# Changing a minibinder against a glutamyl-tRNA reductase dimerisation domain protein

The target is a tetrapyrrole biosynthesis glutamyl-tRNA reductase dimerisation domain-containing protein from a Gemmatimonadota bacterium.

Target sequence: MVPVLKELRDQMERVRADEVARALHRMHLSPEDRAQLEHFSQALLNKFLHQPTVALKEAAGAGRGYGLLEALKRLFGLGPRDDA

Starting binder: MALEELLQIFIKQMREHIEEAKKNKNSAVSLLVGTLLESLLKAFLLKIKRAIENGEYVEELRKVYKEMKEIHEEIKEFLEELKKKS

This is the structural model for those sequences.
């Protein structure tokens, strides 16, 4: 449960970091302005993920998220859900 | 909750953030938000398309795919408009 959420967040964080770095590079910003916009993008991703994360945790906590987590693993190619 | 319902929550977030980006007067912020959203949508669309092609969750994913693709085109148009203004 928690590992799937972490892996999903890590996957999206990688997208954020790569694409934001490219975008900020093209803006020719001072190091200070670049750092501020970088932190803003992190906050934006956190806000973007907040409601989906809450909904998923509530479904999992109610014992009704099992099939949903499996679907997410298959959709995003996430690890370590196995038969053992 | 079904997979479609979770993905609809992501769609709602994407729409809200696009609308906020369009309102922002700071073109650097708008470009940053738009670029991030475009990249996230692209990642979602790739995963969903692959799943549909594999016959996985097709009923849940077709409507979601169409909606996300529409949003993706909207943000790409917005990004092109930003480039013309800068």
């Amino acid at each position: 449960m928690v590992p799937v959420l972490k892996e999903l967040r890590d996957q999206m964080e990688r997208v954020r970091a790569d694409e934001v770095a490219r975008a900020l590079h093209r803006m020719h910003l001072s190091p200070e302005d670049r750092a501020q916009l970088e932190h803003f993008s992190q906050a934006l991703l956190n806000k973007f993920l907040h409601q989906p994360t809450v909904a998923l945790k509530e479904a999992a906590g109610a014992g009704r998220g099992y099939g949903l987590l499996e679907a997410l693993k298959r959709l995003f190619g996430l690890g370590p859900r196995d038969d053992a | 909750m079904a997979l479609e319902e979770l993905l609809q929550i992501f769609i709602k977030q994407m729409r809200e953030h696009i609308e906020e980006a369009k309102k922002n007067k700071n073109s650097a912020v708008s470009l940053l938000v738009g670029t991030l959203l475009e990249s996230l949508l692209k990642a979602f669309l790739l995963k969903i398309k692959r799943a549909i092609e594999n016959g996985e969750y097709v009923e849940e994913l077709r409507k979601v795919y169409k909606e996300m693709k529409e949003i993706h085109e909207e943000i790409k148009e917005f990004l092109e408009e930003l480039k013309k203004k800068s």

All structures and binding outcomes here are computed predictions, and none comes from an assay.

## L6->E

If the template (the best design so far, initially the starting binder) acquires L6->E, which way does predicted binding move? Sharply downward, most likely. Leucine in the binder's first helix rests against target P52, L68 and L72. With glutamate, the binder cannot be placed reliably, probably because burying a charge among nonpolar side chains is costly.

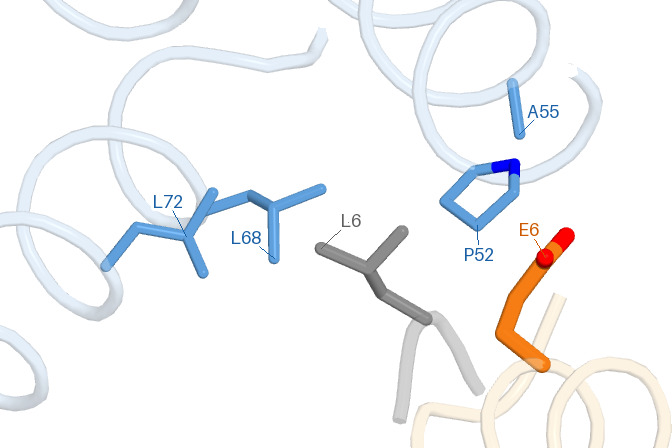
L6->E, overlaid on the earlier pose, with the old side chain gray, the new one orange, and target P52, A55, L68 and L72 blue. Dashes in these pictures mark polar contacts in a single prediction; a bond that most other predictions lack is treated as absent in the text.

## S39->E + E56->Y

Does S39->E + E56->Y weaken the modelled interaction? Yes, greatly. Serine in the second helix hydrogen-bonds to target E19, whereas glutamate brings a like charge alongside it. In the loop, tyrosine still touches target R74 but gives up E56's salt bridge. Either electrostatic penalty could be responsible.

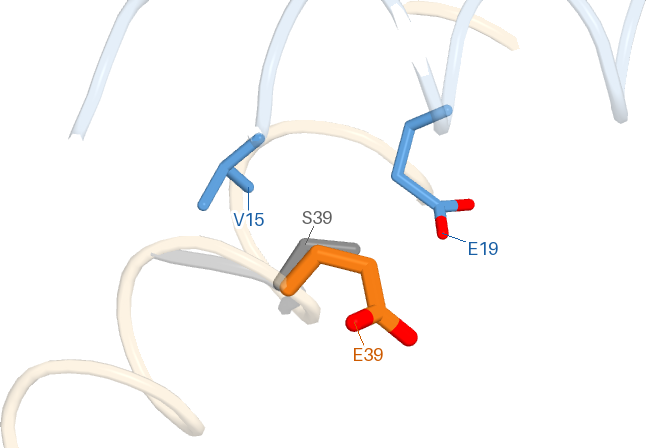
S39->E with target V15 and E19.

## L3->V + I9->L

Does L3->V + I9->L sacrifice predicted binding strength? Yes, much of it. Both lie in the first helix. The shorter valine keeps target A71 but loses L68, while the new leucine keeps target P52 but loses Q51. Thinner packing may explain the drop.

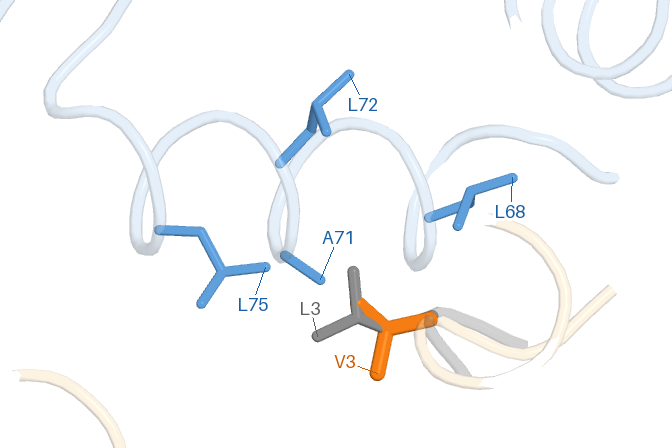
L3->V with target L68, A71, L72 and L75.

## A28->N

Suppose the template takes A28->N: where does predicted binding go? Upward, most likely, and this variant becomes the template. Both side chains touch target M27 from the start of the second helix, so the contacts do not explain the gain.

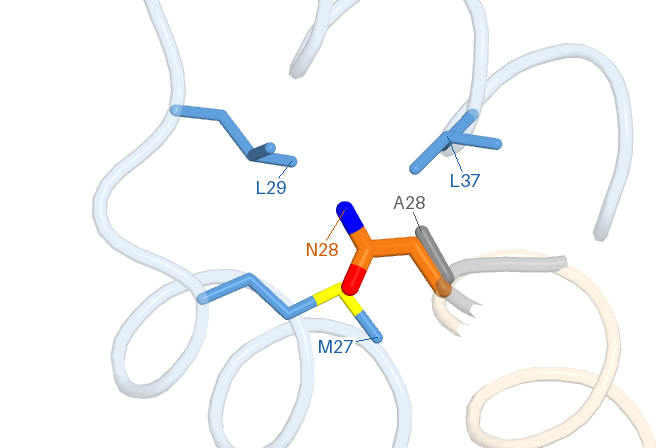
A28->N with target M27, L29 and L37.

## Y57->F

Does Y57->F weaken the computed interaction? No, it is essentially unaffected, and the template keeps tyrosine. Either ring lies against target A71 and R74, suggesting that this loop residue's hydroxyl adds little.

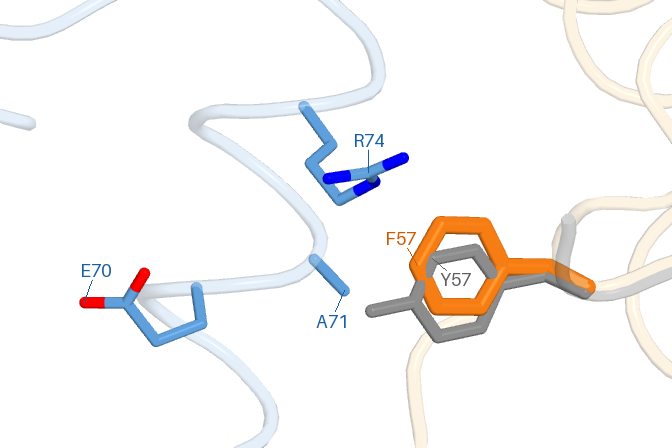
Y57->F with target E70, A71 and R74.

## L32->Q + L40->I

Does L32->Q + L40->I cost binding strength? Yes, the predicted loss is large. In the second helix, L32 nestles among target V20, L24 and L37, while polar glutamine only grazes A23 and M27. Isoleucine at 40 keeps target F48 but loses M12 and V15. Both changes plausibly loosen hydrophobic packing.

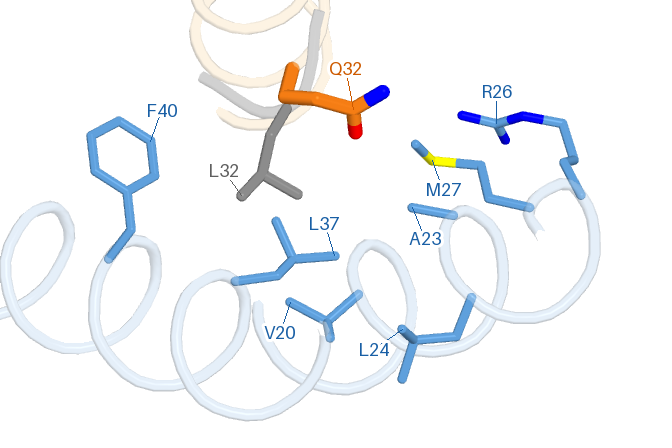
L32->Q with target V20, A23, L24, M27 and L37.

## L3->K

Which way would L3->K move predicted binding? Far downward. Leucine covers target L68 and A71, but the lysine variant has no dependable docked position. Together with the valine trial, this suggests the site needs both a nonpolar side chain and enough reach.

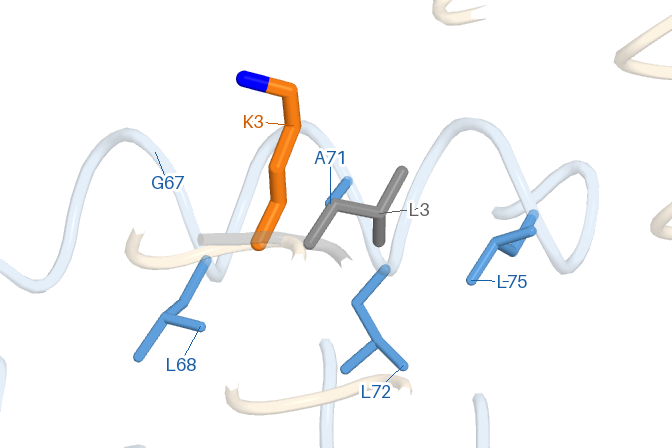
L3->K with target L68, A71, L72 and L75.

## E56->I + Y57->H

Does E56->I + Y57->H weaken the modelled interaction? Yes, severely. Isoleucine touches target R74 without a salt bridge, and histidine fails to hold tyrosine's contacts with target A71 and R74. The loop's grip on that arginine seems to matter, though neither change is tested alone.

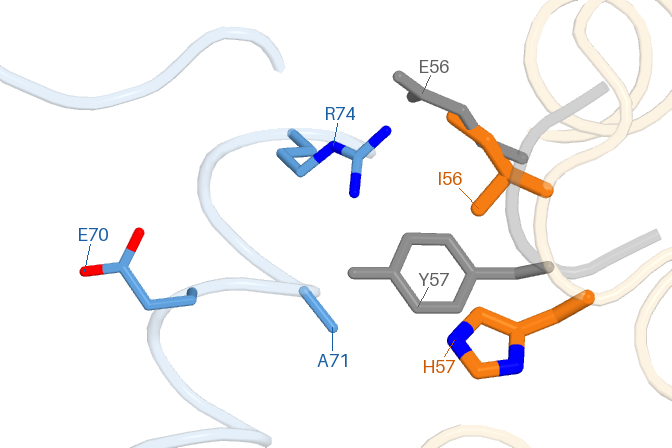
E56->I + Y57->H with target E70, A71 and R74.

## L6->Q + F44->Y

Does L6->Q + F44->Y sacrifice predicted strength? Yes, heavily, and the binder's placement becomes uncertain. Glutamine puts an amide where leucine meets target P52, L68 and L72. Tyrosine adds a hydroxyl where the second helix meets target M12, F48 and F76. Either polar group may be hard to bury.

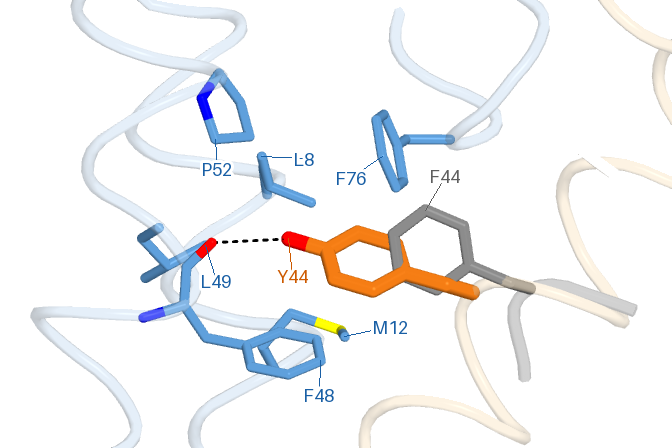
F44->Y with target M12, F48 and F76.

## M1->W + F10->I

If the template acquires M1->W + F10->I, where does predicted binding head? Steeply downward, with no trustworthy arrangement of the complex. The terminal methionine touches target A55 and L68, and F10 in the first helix spans target M12, F48, L49 and P52. Tryptophan may crowd its site, or isoleucine may leave a gap.

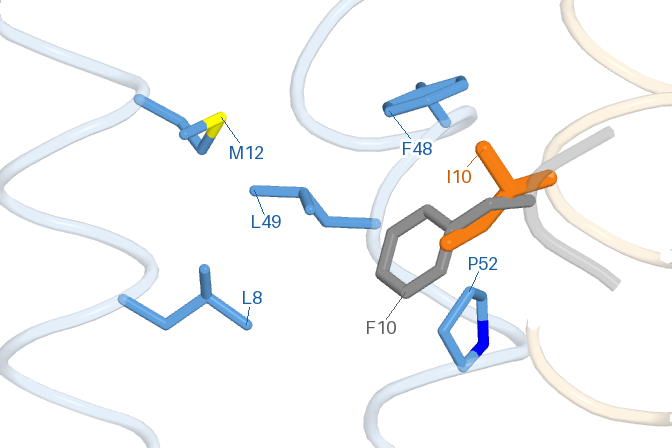
F10->I with target M12, F48, L49 and P52.

## K47->Y

Does K47->Y weaken the computed interaction? Yes, substantially. Like lysine, tyrosine reaches from the second helix to target L75 and F76, so local contacts offer no explanation. Farther away, binder L32 loses target L24, which might reflect a shifted helix.

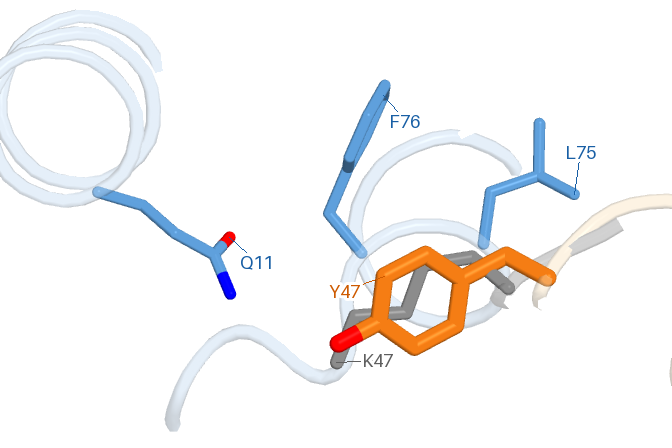
K47->Y with target Q11, L75 and F76.

## L6->F + S39->A

Does L6->F + S39->A sacrifice binding strength? No, predicted strength improves, and both changes enter the template. Phenylalanine keeps leucine's contacts with target P52, L68 and L72, perhaps filling the space better. Alanine stays against target E19 without serine's hydrogen bond, so that bond appears dispensable. Neither change can take the credit alone.

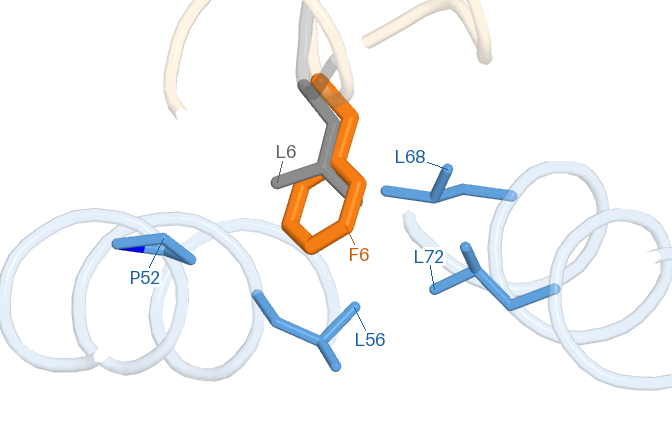
L6->F with target P52, L56, L68 and L72.

## M14->F

In which direction would M14->F take predicted binding? Upward, and the change is carried forward. Methionine and phenylalanine both meet target F48 from the first helix, and binder F10 now also reaches target L8. A rigid aromatic ring may fit F48 better than a flexible chain does.

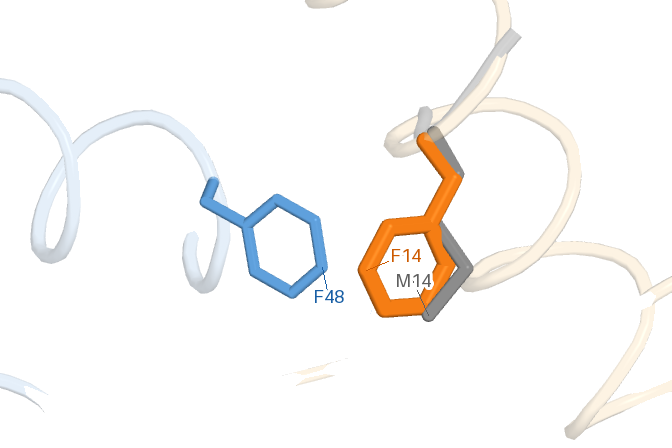
M14->F with target F48.

## L32->Y

Does L32->Y weaken the modelled interaction? Yes, by a wide margin. Tyrosine keeps target L37 but loses V20 and L24, and neighboring binder L31 leaves target M27. Like glutamine, it seems to match this nonpolar site less well than leucine.

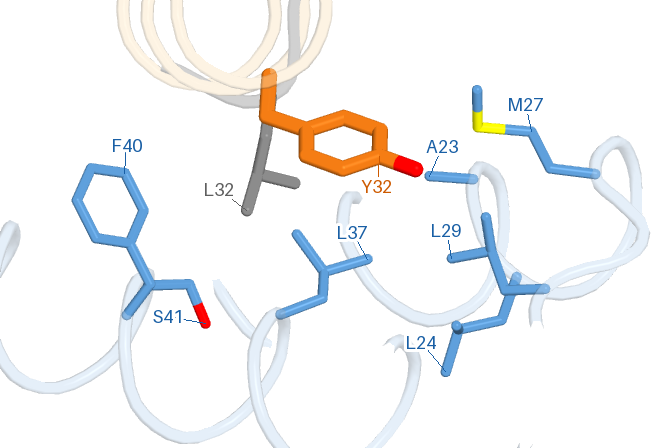
L32->Y with target L24, M27, L37 and F40.

## I9->L + K83->E

Does I9->L + K83->E cost predicted strength? No, strength is roughly preserved, and the template stays. Leucine again keeps target P52 and loses Q51. In the third helix, lysine has no lasting target contact and glutamate merely brushes target R26, probably too lightly to matter.

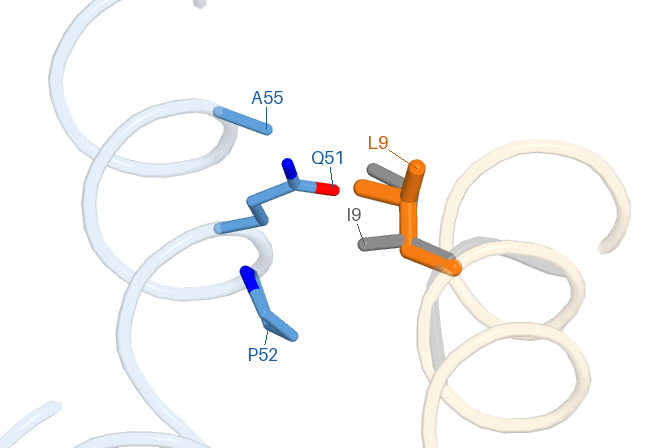
I9->L with target Q51, P52 and A55.

## L31->Y + V33->I

Suppose the template takes L31->Y + V33->I in its second helix: where does predicted binding go? Probably nowhere, so neither is kept. Tyrosine retains target M27 and adds a hydrogen bond to R26, while isoleucine, like valine, meets target F40 and L44. Binder T35 also gains a hydrogen bond to target E19. Water may compete for these polar groups, limiting their value.

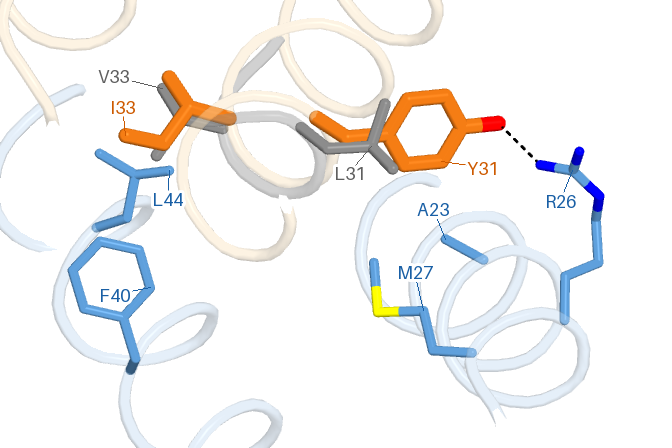
L31->Y + V33->I with target R26, M27, F40 and L44.

## I9->L

Does I9->L alone weaken the computed interaction? No, it is about the same, and isoleucine stays. Leucine holds target P52, and losing Q51 appears harmless. This points to L3->V as the likelier cause of the earlier paired loss, although the template has changed since.

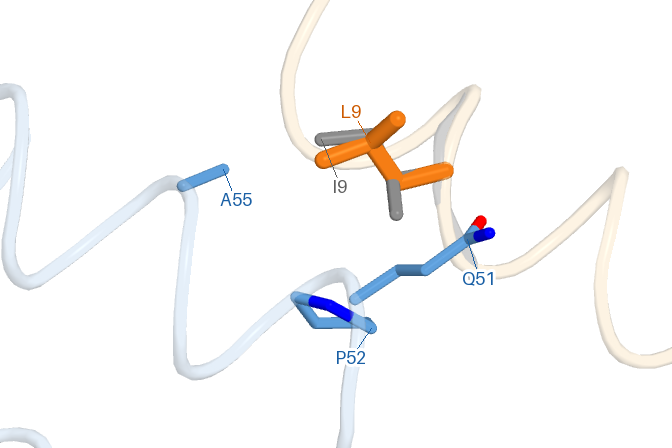
I9->L with target Q51, P52 and A55.

## F10->M + Q13->P

Does F10->M + Q13->P sacrifice predicted strength? Yes, a great deal. Methionine keeps target L8 and P52 but loses M12, F48 and L49. Proline touches target F48 as glutamine does, but lacks a backbone NH and may bend the first helix. Either could account for the loss.

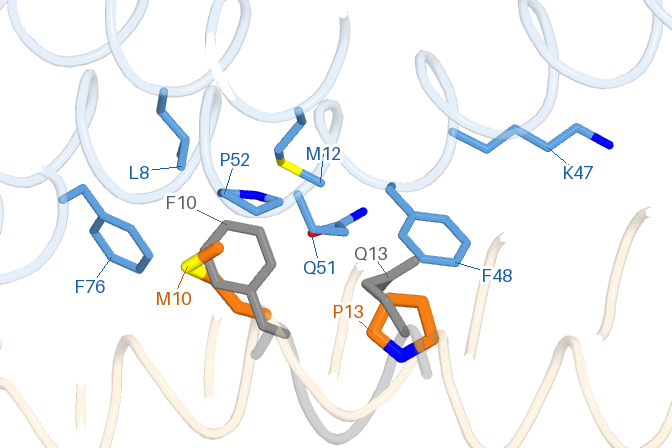
F10->M + Q13->P with target L8, M12, F48 and P52.

## What this target wants

The best design overall combines L6->F + M14->F + A28->N + S39->A. It is predicted to bind far better than the starting binder, with a confidently modelled interface.

Final binder: MALEEFLQIFIKQFREHIEEAKKNKNSNVSLLVGTLLEALLKAFLLKIKRAIENGEYVEELRKVYKEMKEIHEEIKEFLEELKKKS

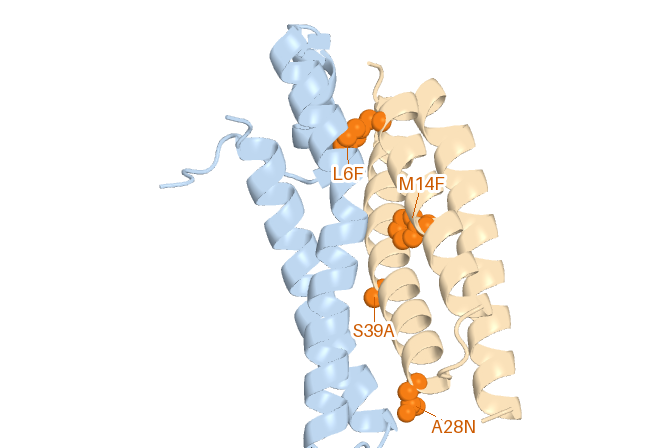
The final complex, with the target pale blue, the binder pale orange, and side chains that differ from the start as orange spheres.

The predictions favor a broad hydrophobic face. On the binder's first helix, that means leucine at 3 against target A71, phenylalanine at 6 among target P52, L56, L68 and L72, and phenylalanines at 10 and 14 around target F48. On the second, it means leucine at 32 against target V20, L24 and L37, with L40 and F44 beside target M12. The evidence for 6, 10, 40 and 44 comes wholly or partly from paired changes.

Around this core, the predictions favor asparagine at binder position 28, a small uncharged residue at 39 beside target E19, and lysine over tyrosine at 47. Target R74 appears best served by glutamate at 56 and tyrosine or phenylalanine at 57. Binder positions 9, 31, 33 and 83 tolerate the alternatives tried.

The predictions disfavor charge at binder positions 3 and 6 and tyrosine at 32. Less certainly, they argue against polar groups elsewhere in the core, smaller side chains at 3 or 10, an acid facing target E19, and proline within the first helix.